Mutating an antibody Fv against a heavy metal transporter

A histidine lies between two closely spaced cysteines on the target, a heavy metal transporter from Burkholderiales (the sequence may be just one domain of it). Its ring can both form hydrogen bonds and rest against nonpolar side chains, and it belongs to a site built mostly from helices and loops.

Target sequence: MIKLSIPDMSCGHCAGVITKTIKELDHDAVIAFDMPARTALLNTTAAQERVVASLADAGYPATVAR

Starting antibody Fv: VH: EVQLVESGGGLVQPGGSLRLSCAASGLTISRQDMSWVRQAPGKGLEWVSVFTALDNIYNADSVKGRFTISRDNSKNTLYLQMNSLRAEDTAVYYCARYRSRGALEVWGQGTTVTVSS VL: DIQMTQSPSSLSASVGDRVTITCRASQSIGDHLNWYQQKPGKAPKLLIYAADKLYSGVPSRFSGSGSGTDFTLTISSLQPEDFAIYYCQEGNIDDLRATFGPGTKVDIK

In silico complex, binder last:
């Protein structure tokens, strides 16, 4: 379980794009969004570095939160 | 580095057609919300059309039914097919990539379309 | 449809001046307001997004404020390279339609 901080995630469209981007890496990934906090909880087999790089490419730079 | 390069502009008569291209590098176009924005000579910026990362398309009322935005992911290229051109379509056409809050983060250099007899 | 207005339409200022440009939306847009700078013959450049967030690489003399319907772009100390046209733009979060204000031209005095 990885918590991502995604400051530019502001709306449902943003969540949709993030979901699509992550599912391209791992179609079985499970994602839970906290829109007010601008965070996502992620359960995936995809490498953390690939997730962050793909989200940055999609326009949603992310950092791992603890 | 992300770069957008427009091409395909030119001189065309009213009622004619043109297809504009926007070649992208440094990004994966299928993951982007991408737009065309135009600027008539001496005028402000006018949004034209968007192709979203979720495969939705929206058009400005002024071009609806005449312009078609499309994307070729294998060529990493966005297109604008412009039909039934009018004098008021004369402008520099930019492609641009969206960021949070609908901000247009990256712009190409523009390509000029002139519609004149 | 959302209408965007800007004030003033043009202004003259000296290097070192504090410049304030306002933008008004016809209905509340929250913080979905973005600011651009455009120089003659060039594409626009993003300055401020989300009303008050400085875009990467933009000098800190630029700042934005406001929410809802009334927004302000401020240049704290005008520099020679800041003479340009400034546009505000509303970003619709559902369909990404973009509505630009008419622009504010900033000229040297």
């Amino acid at each position: 379980m990885i918590k991502l901080s995604i400051p530019d995630m502001s709306c449902g469209h943003c969540a949709g794009v993030i979901t699509k981007t992550i599912k391209e890496l791992d179609h079985d990934a499970v994602i839970a969004f906290d829109m007010p906090a601008r965070t996502a909880l992620l359960n995936t087999t995809a490498a953390q570095e690939r997730v962050v790089a793909s989200l940055a490419d999609a326009g949603y730079p992310a950092t791992v939160a603890r | 580095e992300v770069q957008l390069v427009e091409s395909g502009g030119g001189l065309v008569q009213p009622g004619g057609s043109l297809r504009l291209s926007c070649a992208a590098s440094g990004l994966t176009i299928s993951r982007q919300d991408m737009s065309w924005v135009r600027q008539a000579p001496g005028k402000g910026l006018e949004w034209v059309s968007v192709f979203t990362a979720l495969d939705n398309i929206y058009n400005a009322d002024s071009v609806k039914g005449r312009f078609t935005i499309s994307r070729d992911n294998s060529k990493n290229t966005l297109y604008l097919q412009m039909n039934s051109l009018r004098a008021e379509d004369t402008a520099v056409y930019y492609c641009a990539r969206y960021r949070s809050r609908g901000a247009l983060e990256v712009w190409g250099q523009g390509t000029t379309v002139t519609v004149s007899s | 449809d959302i209408q965007m207005t800007q004030s003033p339409s043009s202004l003259s200022a000296s290097v070192g001046d504090r410049v304030t440009i306002t933008c008004r939306a016809s209905q509340s847009i929250g913080d979905h307001l973005n600011w651009y700078q455009q120089k003659p013959g060039k594409a626009p450049k993003l300055l401020i997004y989300a009303a008050d967030k400085l875009y990467s690489g933009v000098p800190s003399r630029f700042s934005g404020s406001g929410s809802g319907t009334d927004f302000t772009l401020t240049i704290s100390s005008l520099q020679p390279e800041d003479f340009a046209i400034y546009y505000c733009q509303e970003g619709n979060i559902d369909d990404l339609r973009a509505t630009f204000g008419p622009g504010t031209k900033v000229d040297i005095k």

All structures and changes in binding described here come from computation, and none has been measured. Numbering runs sequentially along each chain. Binder residues carry the prefix VH or VL, and residues without a prefix belong to the target.

In the starting design, that histidine, H13, is surrounded by VH D33, VH T52, VH L54 and VL L96. CDR-H1 faces K20, E24 and D57, while CDR-H3 lies along the loop carrying D8 and S10. Each variant is made from the best design so far, called the current lead, and compared with it.

The first variant combines VH Q32Y, VH T52S, VH S100G and VL G91M, and computed binding goes up. In CDR-H1, the tyrosine keeps glutamine's hydrogen bond to the D57 backbone, adds one to its side chain and lies against D57 and A58. The smaller VH S52 only grazes H13. VH G100 trades serine's contacts with D8 for a backbone-to-backbone hydrogen bond with G59, while VL M91 makes no lasting contact. Nearby, VH R101 gains a salt bridge and packing with D8 and a hydrogen bond to the P7 backbone, though VH T28 and VH R31 lose their bonds to D57. No single mutation can take the credit, and all four are carried forward.

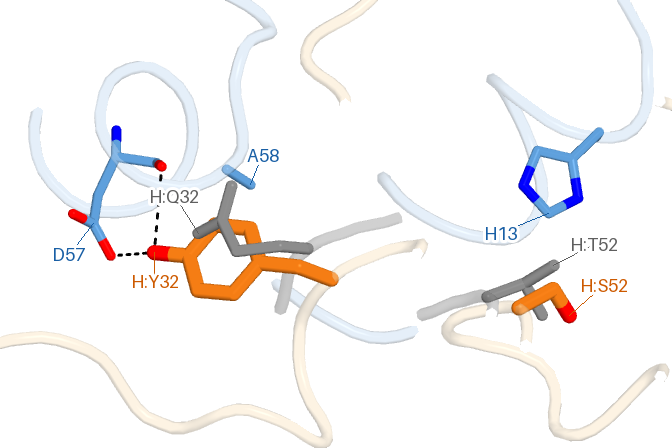
VH Q32Y and VH T52S, with old side chains in gray, new ones in orange and target residues H13, D57 and A58 in blue. These views use one predicted model apiece and draw its polar contacts as dashes; the text follows the consensus of the predictions, so the two can differ.

VH S30G leaves computed binding essentially unchanged. This CDR-H1 position hydrogen-bonds to K20 through its backbone, which glycine can do as well as serine, so the side chain appears dispensable. The current lead keeps its serine.

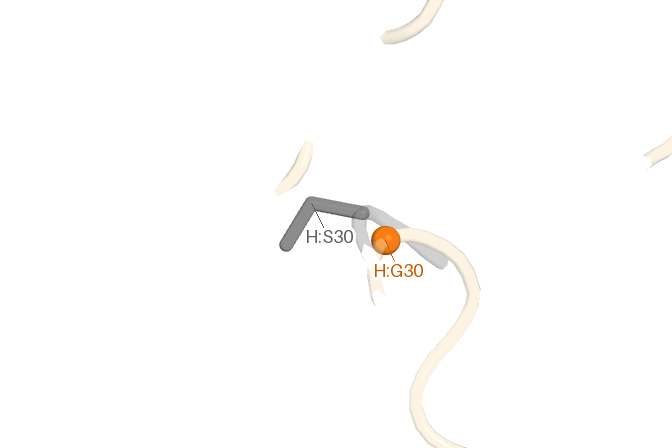
VH S30G, with no target residue near enough to be drawn.

With VH R101K, computed binding goes down. Lysine at this CDR-H3 position still touches D8 and remains near the like charge of R38, but it loses the D8 salt bridge, the bond to the P7 backbone and the contact with S10. VH R31 regains its salt bridge to D57, which does not make up the difference. Positive charge alone seems insufficient here, perhaps because arginine's broad guanidinium group can reach an acid and a backbone carbonyl together.

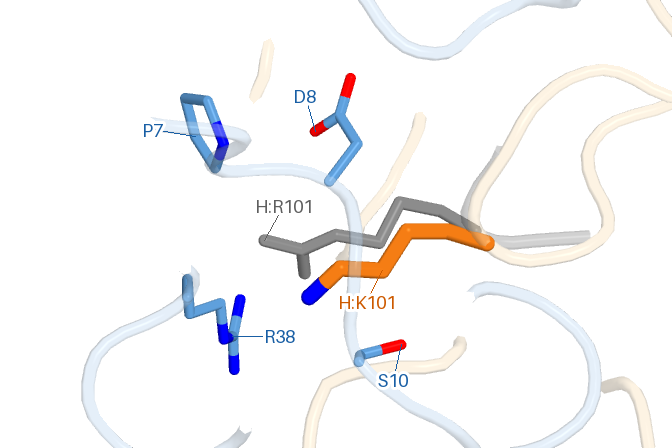
VH R101K beside target residues P7, D8, S10 and R38.

Pairing VH R99V with VL D31A also lowers computed binding. The CDR-H3 arginine forms a salt bridge with D8 and a hydrogen bond to the G59 backbone, and the short, nonpolar valine supplies neither. VH R101 loses its bond to P7 too, although VH R31 gains one to D57 and VH G100 to Y60. VL position 31 has no stable target contact either way, making the missing arginine the likelier cause.

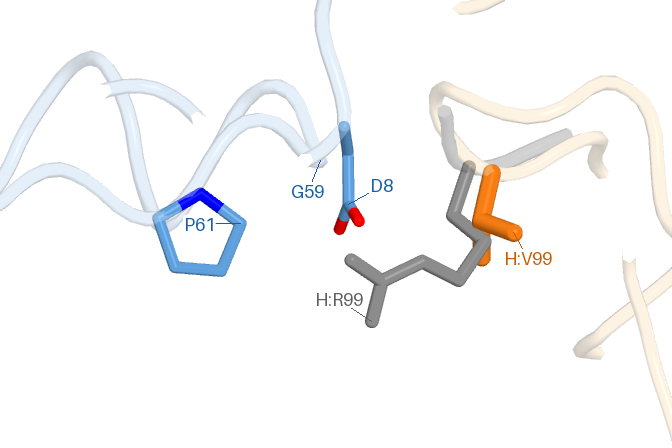
VH R99V with target residues D8, G59 and P61.

VL Y49L and VL D52S together raise computed binding. Framework position VL 49 only brushes D8 before and after, and VL position 52, in CDR-L2, stays out of regular contact. What changes is their neighbour VL K53, which now forms a salt bridge with D8. Removing a bulky ring or a nearby negative charge may free the lysine to face the target. Both mutations join the current lead.

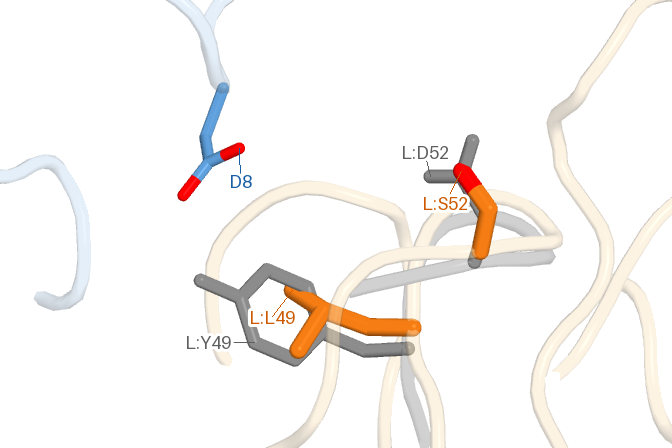
VL Y49L and VL D52S with target residue D8.

Computed binding goes down when VH R99K is combined with VL H32D. Lysine preserves the salt bridge with D8 but neither bonds to G59 nor rests against it. In CDR-L1, aspartate retains little of the histidine's contact with S10. This pair alone cannot tell us which loss matters.

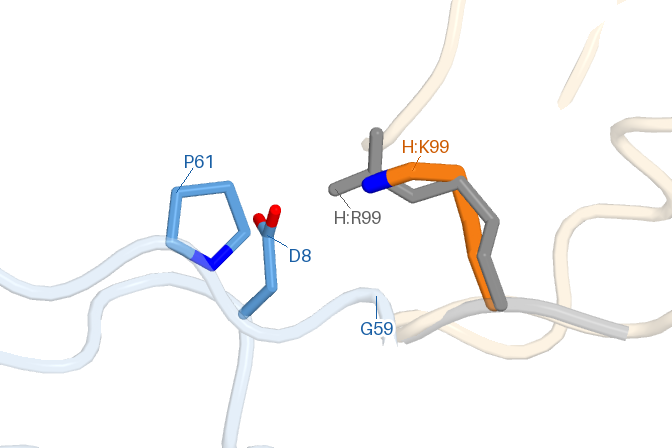
VH R99K near target residues D8, G59 and P61.

A variant carrying VH Y98I and VH R99K likewise has lower computed binding. VH position 98 makes no persistent target contact as either residue, though it could influence the shape of CDR-H3. This time the lysine stays against G59 but lacks both the hydrogen bond to it and the salt bridge with D8.

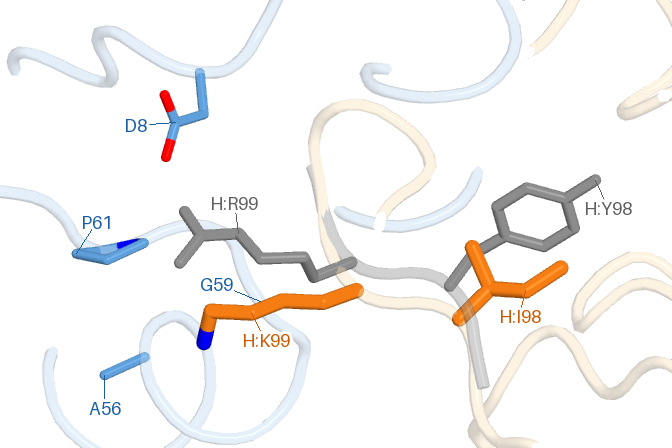
VH Y98I and VH R99K with target residues D8, A56, G59 and P61.

Next, VH R99K comes with the reversion VL L49Y, and computed binding falls. The lysine holds on to D8 and lets go of G59, while the restored tyrosine, like the leucine, scarcely reaches D8. The missing hydrogen bond to G59 is common to the VH K99 variants so far, which makes it a reasonable suspect.

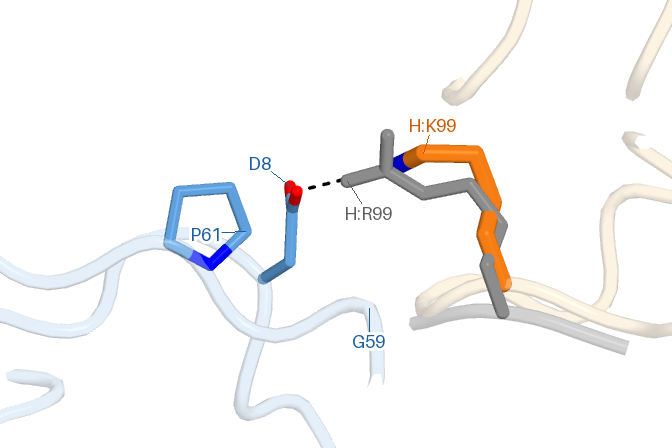
VH R99K alongside target residues D8, G59 and P61.

VH L54I with VH R101A sends computed binding sharply down. In the current lead, the CDR-H2 leucine lies across H13, G16 and V17, and the arginine engages P7 and D8. The variant cannot be placed reliably on the target, so its contacts are unknown. Alanine cannot reproduce arginine's polar bonds, and isoleucine's branch near the backbone might also fit the helix less well.

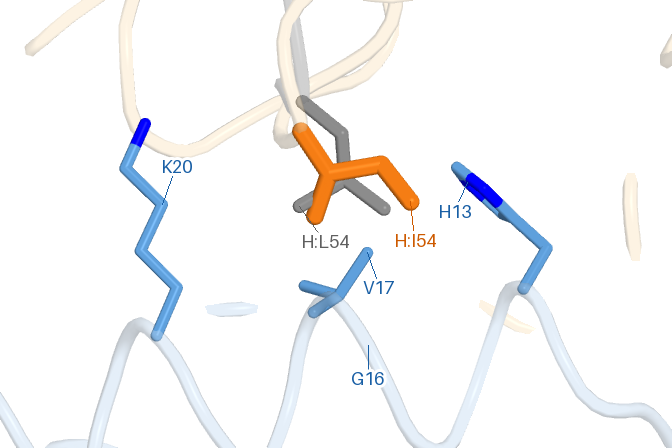
VH L54I with target residues H13, G16, V17 and K20.

Combining VH R31Y and VL K53G also brings a large drop in computed binding. Tyrosine touches E24 but cannot replace arginine's salt bridge to it, and glycine removes the salt bridge from VL to D8. Each mutation takes a positive partner away from a target acid, a plausible cause of the drop, although their shares cannot be separated.

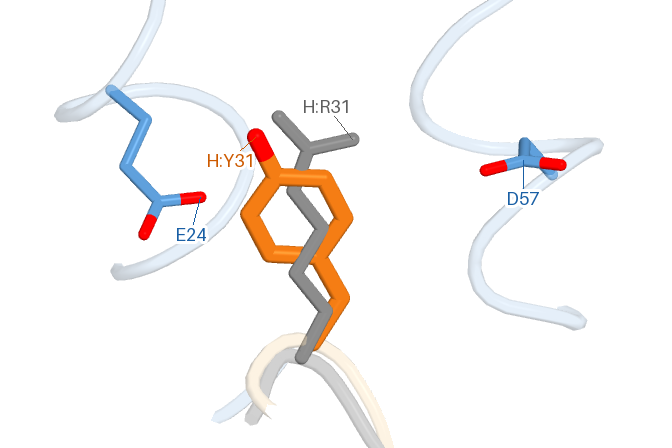
VH R31Y with target residues E24 and D57.

With VH Y98L, VH R99K, VL H32F and VL K53T together, computed binding goes down steeply. No dependable model of this complex emerges. In the current lead, VH R99 and VL K53 both pair with D8, VL H32 rests on S10, and VH Y98 has no lasting contact. Altering several partners of the same target loop at once may be more than the interface can absorb.

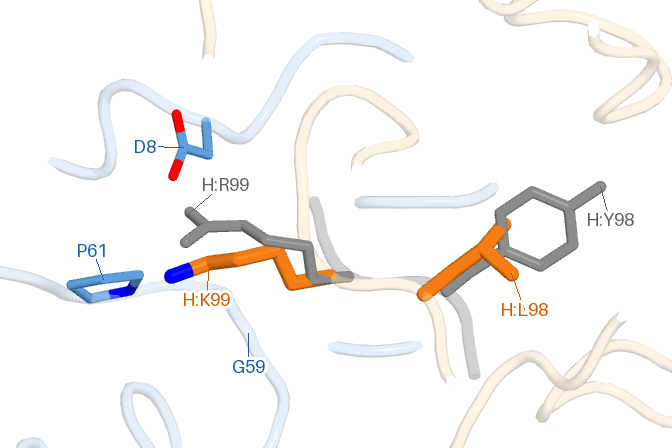
VH Y98L and VH R99K with target residues D8, G59 and P61.

VH S52I plus VH A53I greatly reduces computed binding. These small CDR-H2 residues sit close to the target helix, the serine skimming H13 and the alanine's backbone bonding to K20. Two bulky, branched side chains could crowd that approach or distort the loop, but the variant's placement is too uncertain to show either.

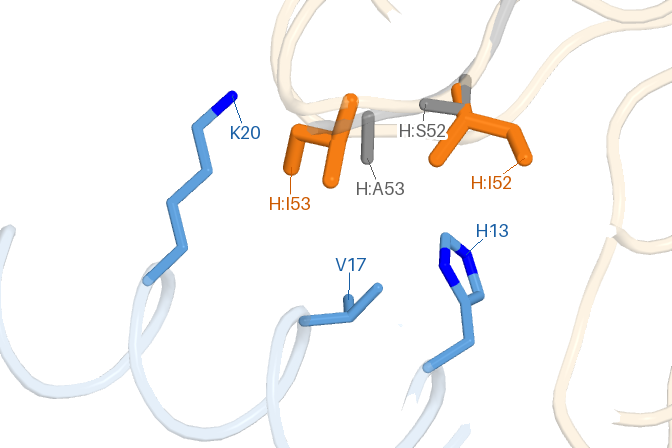
VH S52I and VH A53I, with the variant laid onto the earlier design's pose near target residues H13, V17 and K20.

VL H32D is now made alone, and computed binding goes up. Contact with S10 becomes fainter, so direct contacts do not explain the gain. One possibility is a favorable longer-range attraction between the new negative charge and the positive groups around R38. The mutation is carried forward, and its earlier decline alongside VH R99K now points toward the lysine.

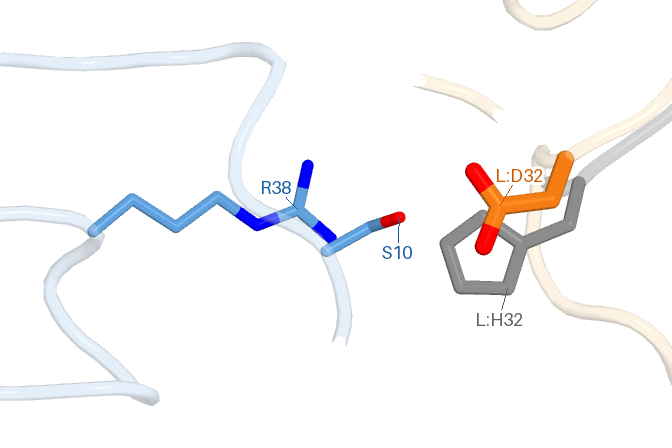
VL H32D with target residues S10 and R38.

Computed binding plunges with VH R101F. The phenyl ring offers bulk but has neither the charge to pair with D8 nor a donor for the P7 backbone. The modelled complex is unreliable, so the explanation rests on chemistry, but it agrees with the lysine and alanine variants in suggesting a specific need for arginine.

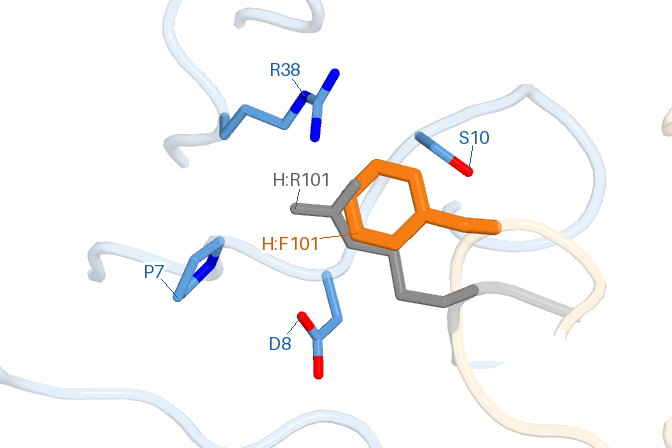
VH R101F with target residues P7, D8, S10 and R38.

After VH L54Q, computed binding stays about level. Glutamine keeps leucine's contact with G16 but leaves H13. VH D33 also loses its hold on H13, VH Y32 loses its hydrogen bond to D57, and VH R71 comes near the like-charged K20. New packing of VH Y32 and VH A53 against V17 may compensate. The position apparently tolerates a polar side chain, though the current lead retains leucine.

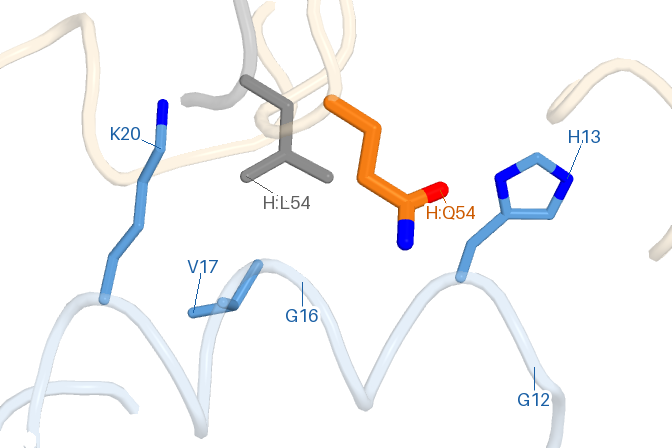
VH L54Q with target residues G12, H13, G16, V17 and K20.

VH Y32H together with VL D94E moves computed binding up. Histidine gives up tyrosine's hydrogen bond to D57 and its packing against A58, making only glancing contact with each. VL position 94, in CDR-L3, has no regular target contact before or after. Elsewhere, VH L54 gains contact with V17, and VH R101 forms a backbone-to-backbone hydrogen bond with D8. The benefit may therefore come from how the other loops settle, though neither mutation is isolated. Both enter the current lead.

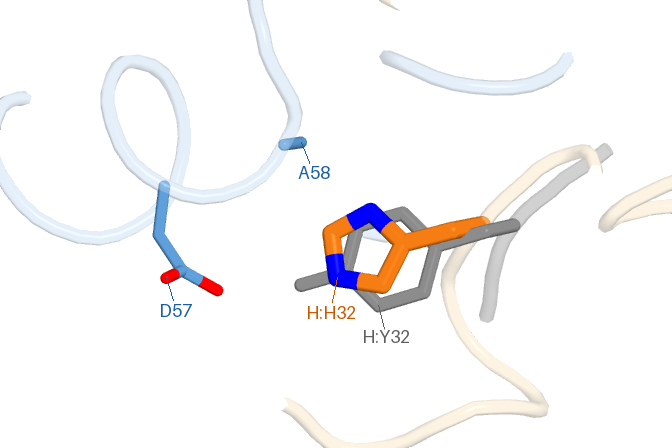
VH Y32H with target residues D57 and A58.

For VH A53G with VH L54F, computed binding goes far down. Glycine keeps the backbone bond to K20, but phenylalanine covers only H13 and G16, whereas leucine also reaches V17 and K20. VH D33 stops packing against H13. New contacts, including a salt bridge from VH D55 to K20 and a hydrogen bond from VH R97 to the D57 backbone, do not offset the damage. Since glutamine at VH position 54 loses packing without a penalty, lost contact alone is an incomplete explanation. The rigid ring or a loop loosened by glycine may contribute.

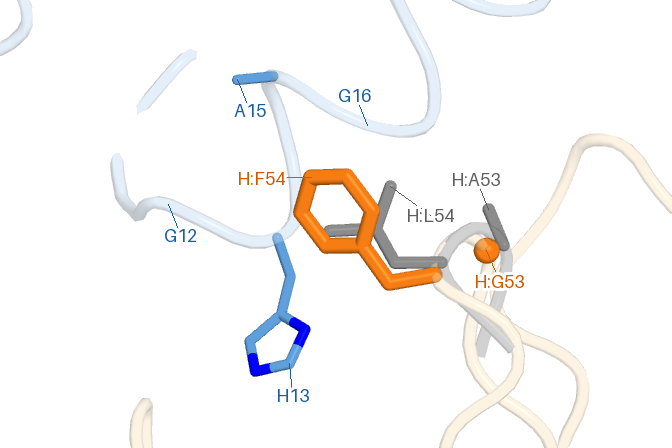
VH A53G and VH L54F, with the old binder laid onto the new pose near target residues G12, H13, A15 and G16.

VH R99K on its own takes computed binding down. Lysine keeps both the D8 salt bridge and the packing against G59, losing only the hydrogen bond to the G59 backbone. This is the cleanest indication that arginine contributes more than charge here, probably through the reach and geometry of its hydrogen bond donors. The arginine stays.

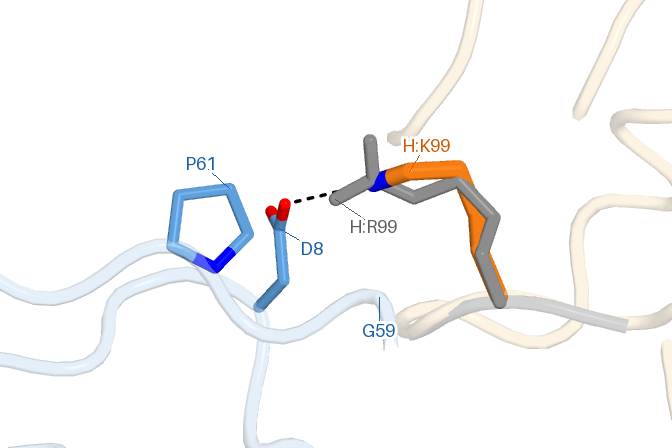
VH R99K next to target residues D8, G59 and P61.

The best design overall is thus the one formed by adding VH Y32H and VL D94E. Relative to the start, it carries VH Q32H, VH T52S, VH S100G, VL H32D, VL Y49L, VL D52S, VL G91M and VL D94E. Its computed binding is far above that of the starting design, and its interface is predicted with confidence.

Final design: VH: EVQLVESGGGLVQPGGSLRLSCAASGLTISRHDMSWVRQAPGKGLEWVSVFSALDNIYNADSVKGRFTISRDNSKNTLYLQMNSLRAEDTAVYYCARYRGRGALEVWGQGTTVTVSS VL: DIQMTQSPSSLSASVGDRVTITCRASQSIGDDLNWYQQKPGKAPKLLILAASKLYSGVPSRFSGSGSGTDFTLTISSLQPEDFAIYYCQEMNIEDLRATFGPGTKVDIK

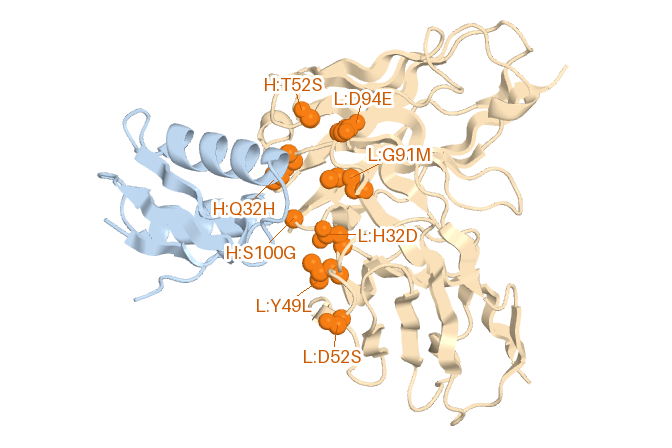
The whole final complex, with the target in pale blue, the binder in pale orange and side chains that differ from the start as orange spheres.

For this target, the predictions favor a binder that surrounds D8 with positive side chains and also bonds to the nearby target backbone. That means arginine at VH 99, reaching G59, and arginine at VH 101, reaching P7. In the best design they are supported by glycine at VH 100 and lysine at VL 53, while VH R31 pairs with E24 on the helix. Around H13, the favored arrangement has VH D33 as a hydrogen bond partner and VH L54 and VL L96 as packing partners, with VL I93 against C11. Small residues at VH 30 and VH 53 offer their backbones to K20. At the edge of the interface, aspartate is preferred to histidine at VL 32.

The predictions argue against replacing VH R99 or VH R101, even with lysine. On the less direct evidence of combined mutations, they also disfavor removing the positive charges at VH 31 and VL 53, putting bulky branched residues at VH 52 and VH 53, and pairing glycine at VH 53 with phenylalanine at VH 54, where a medium-sized leucine or glutamine fares well.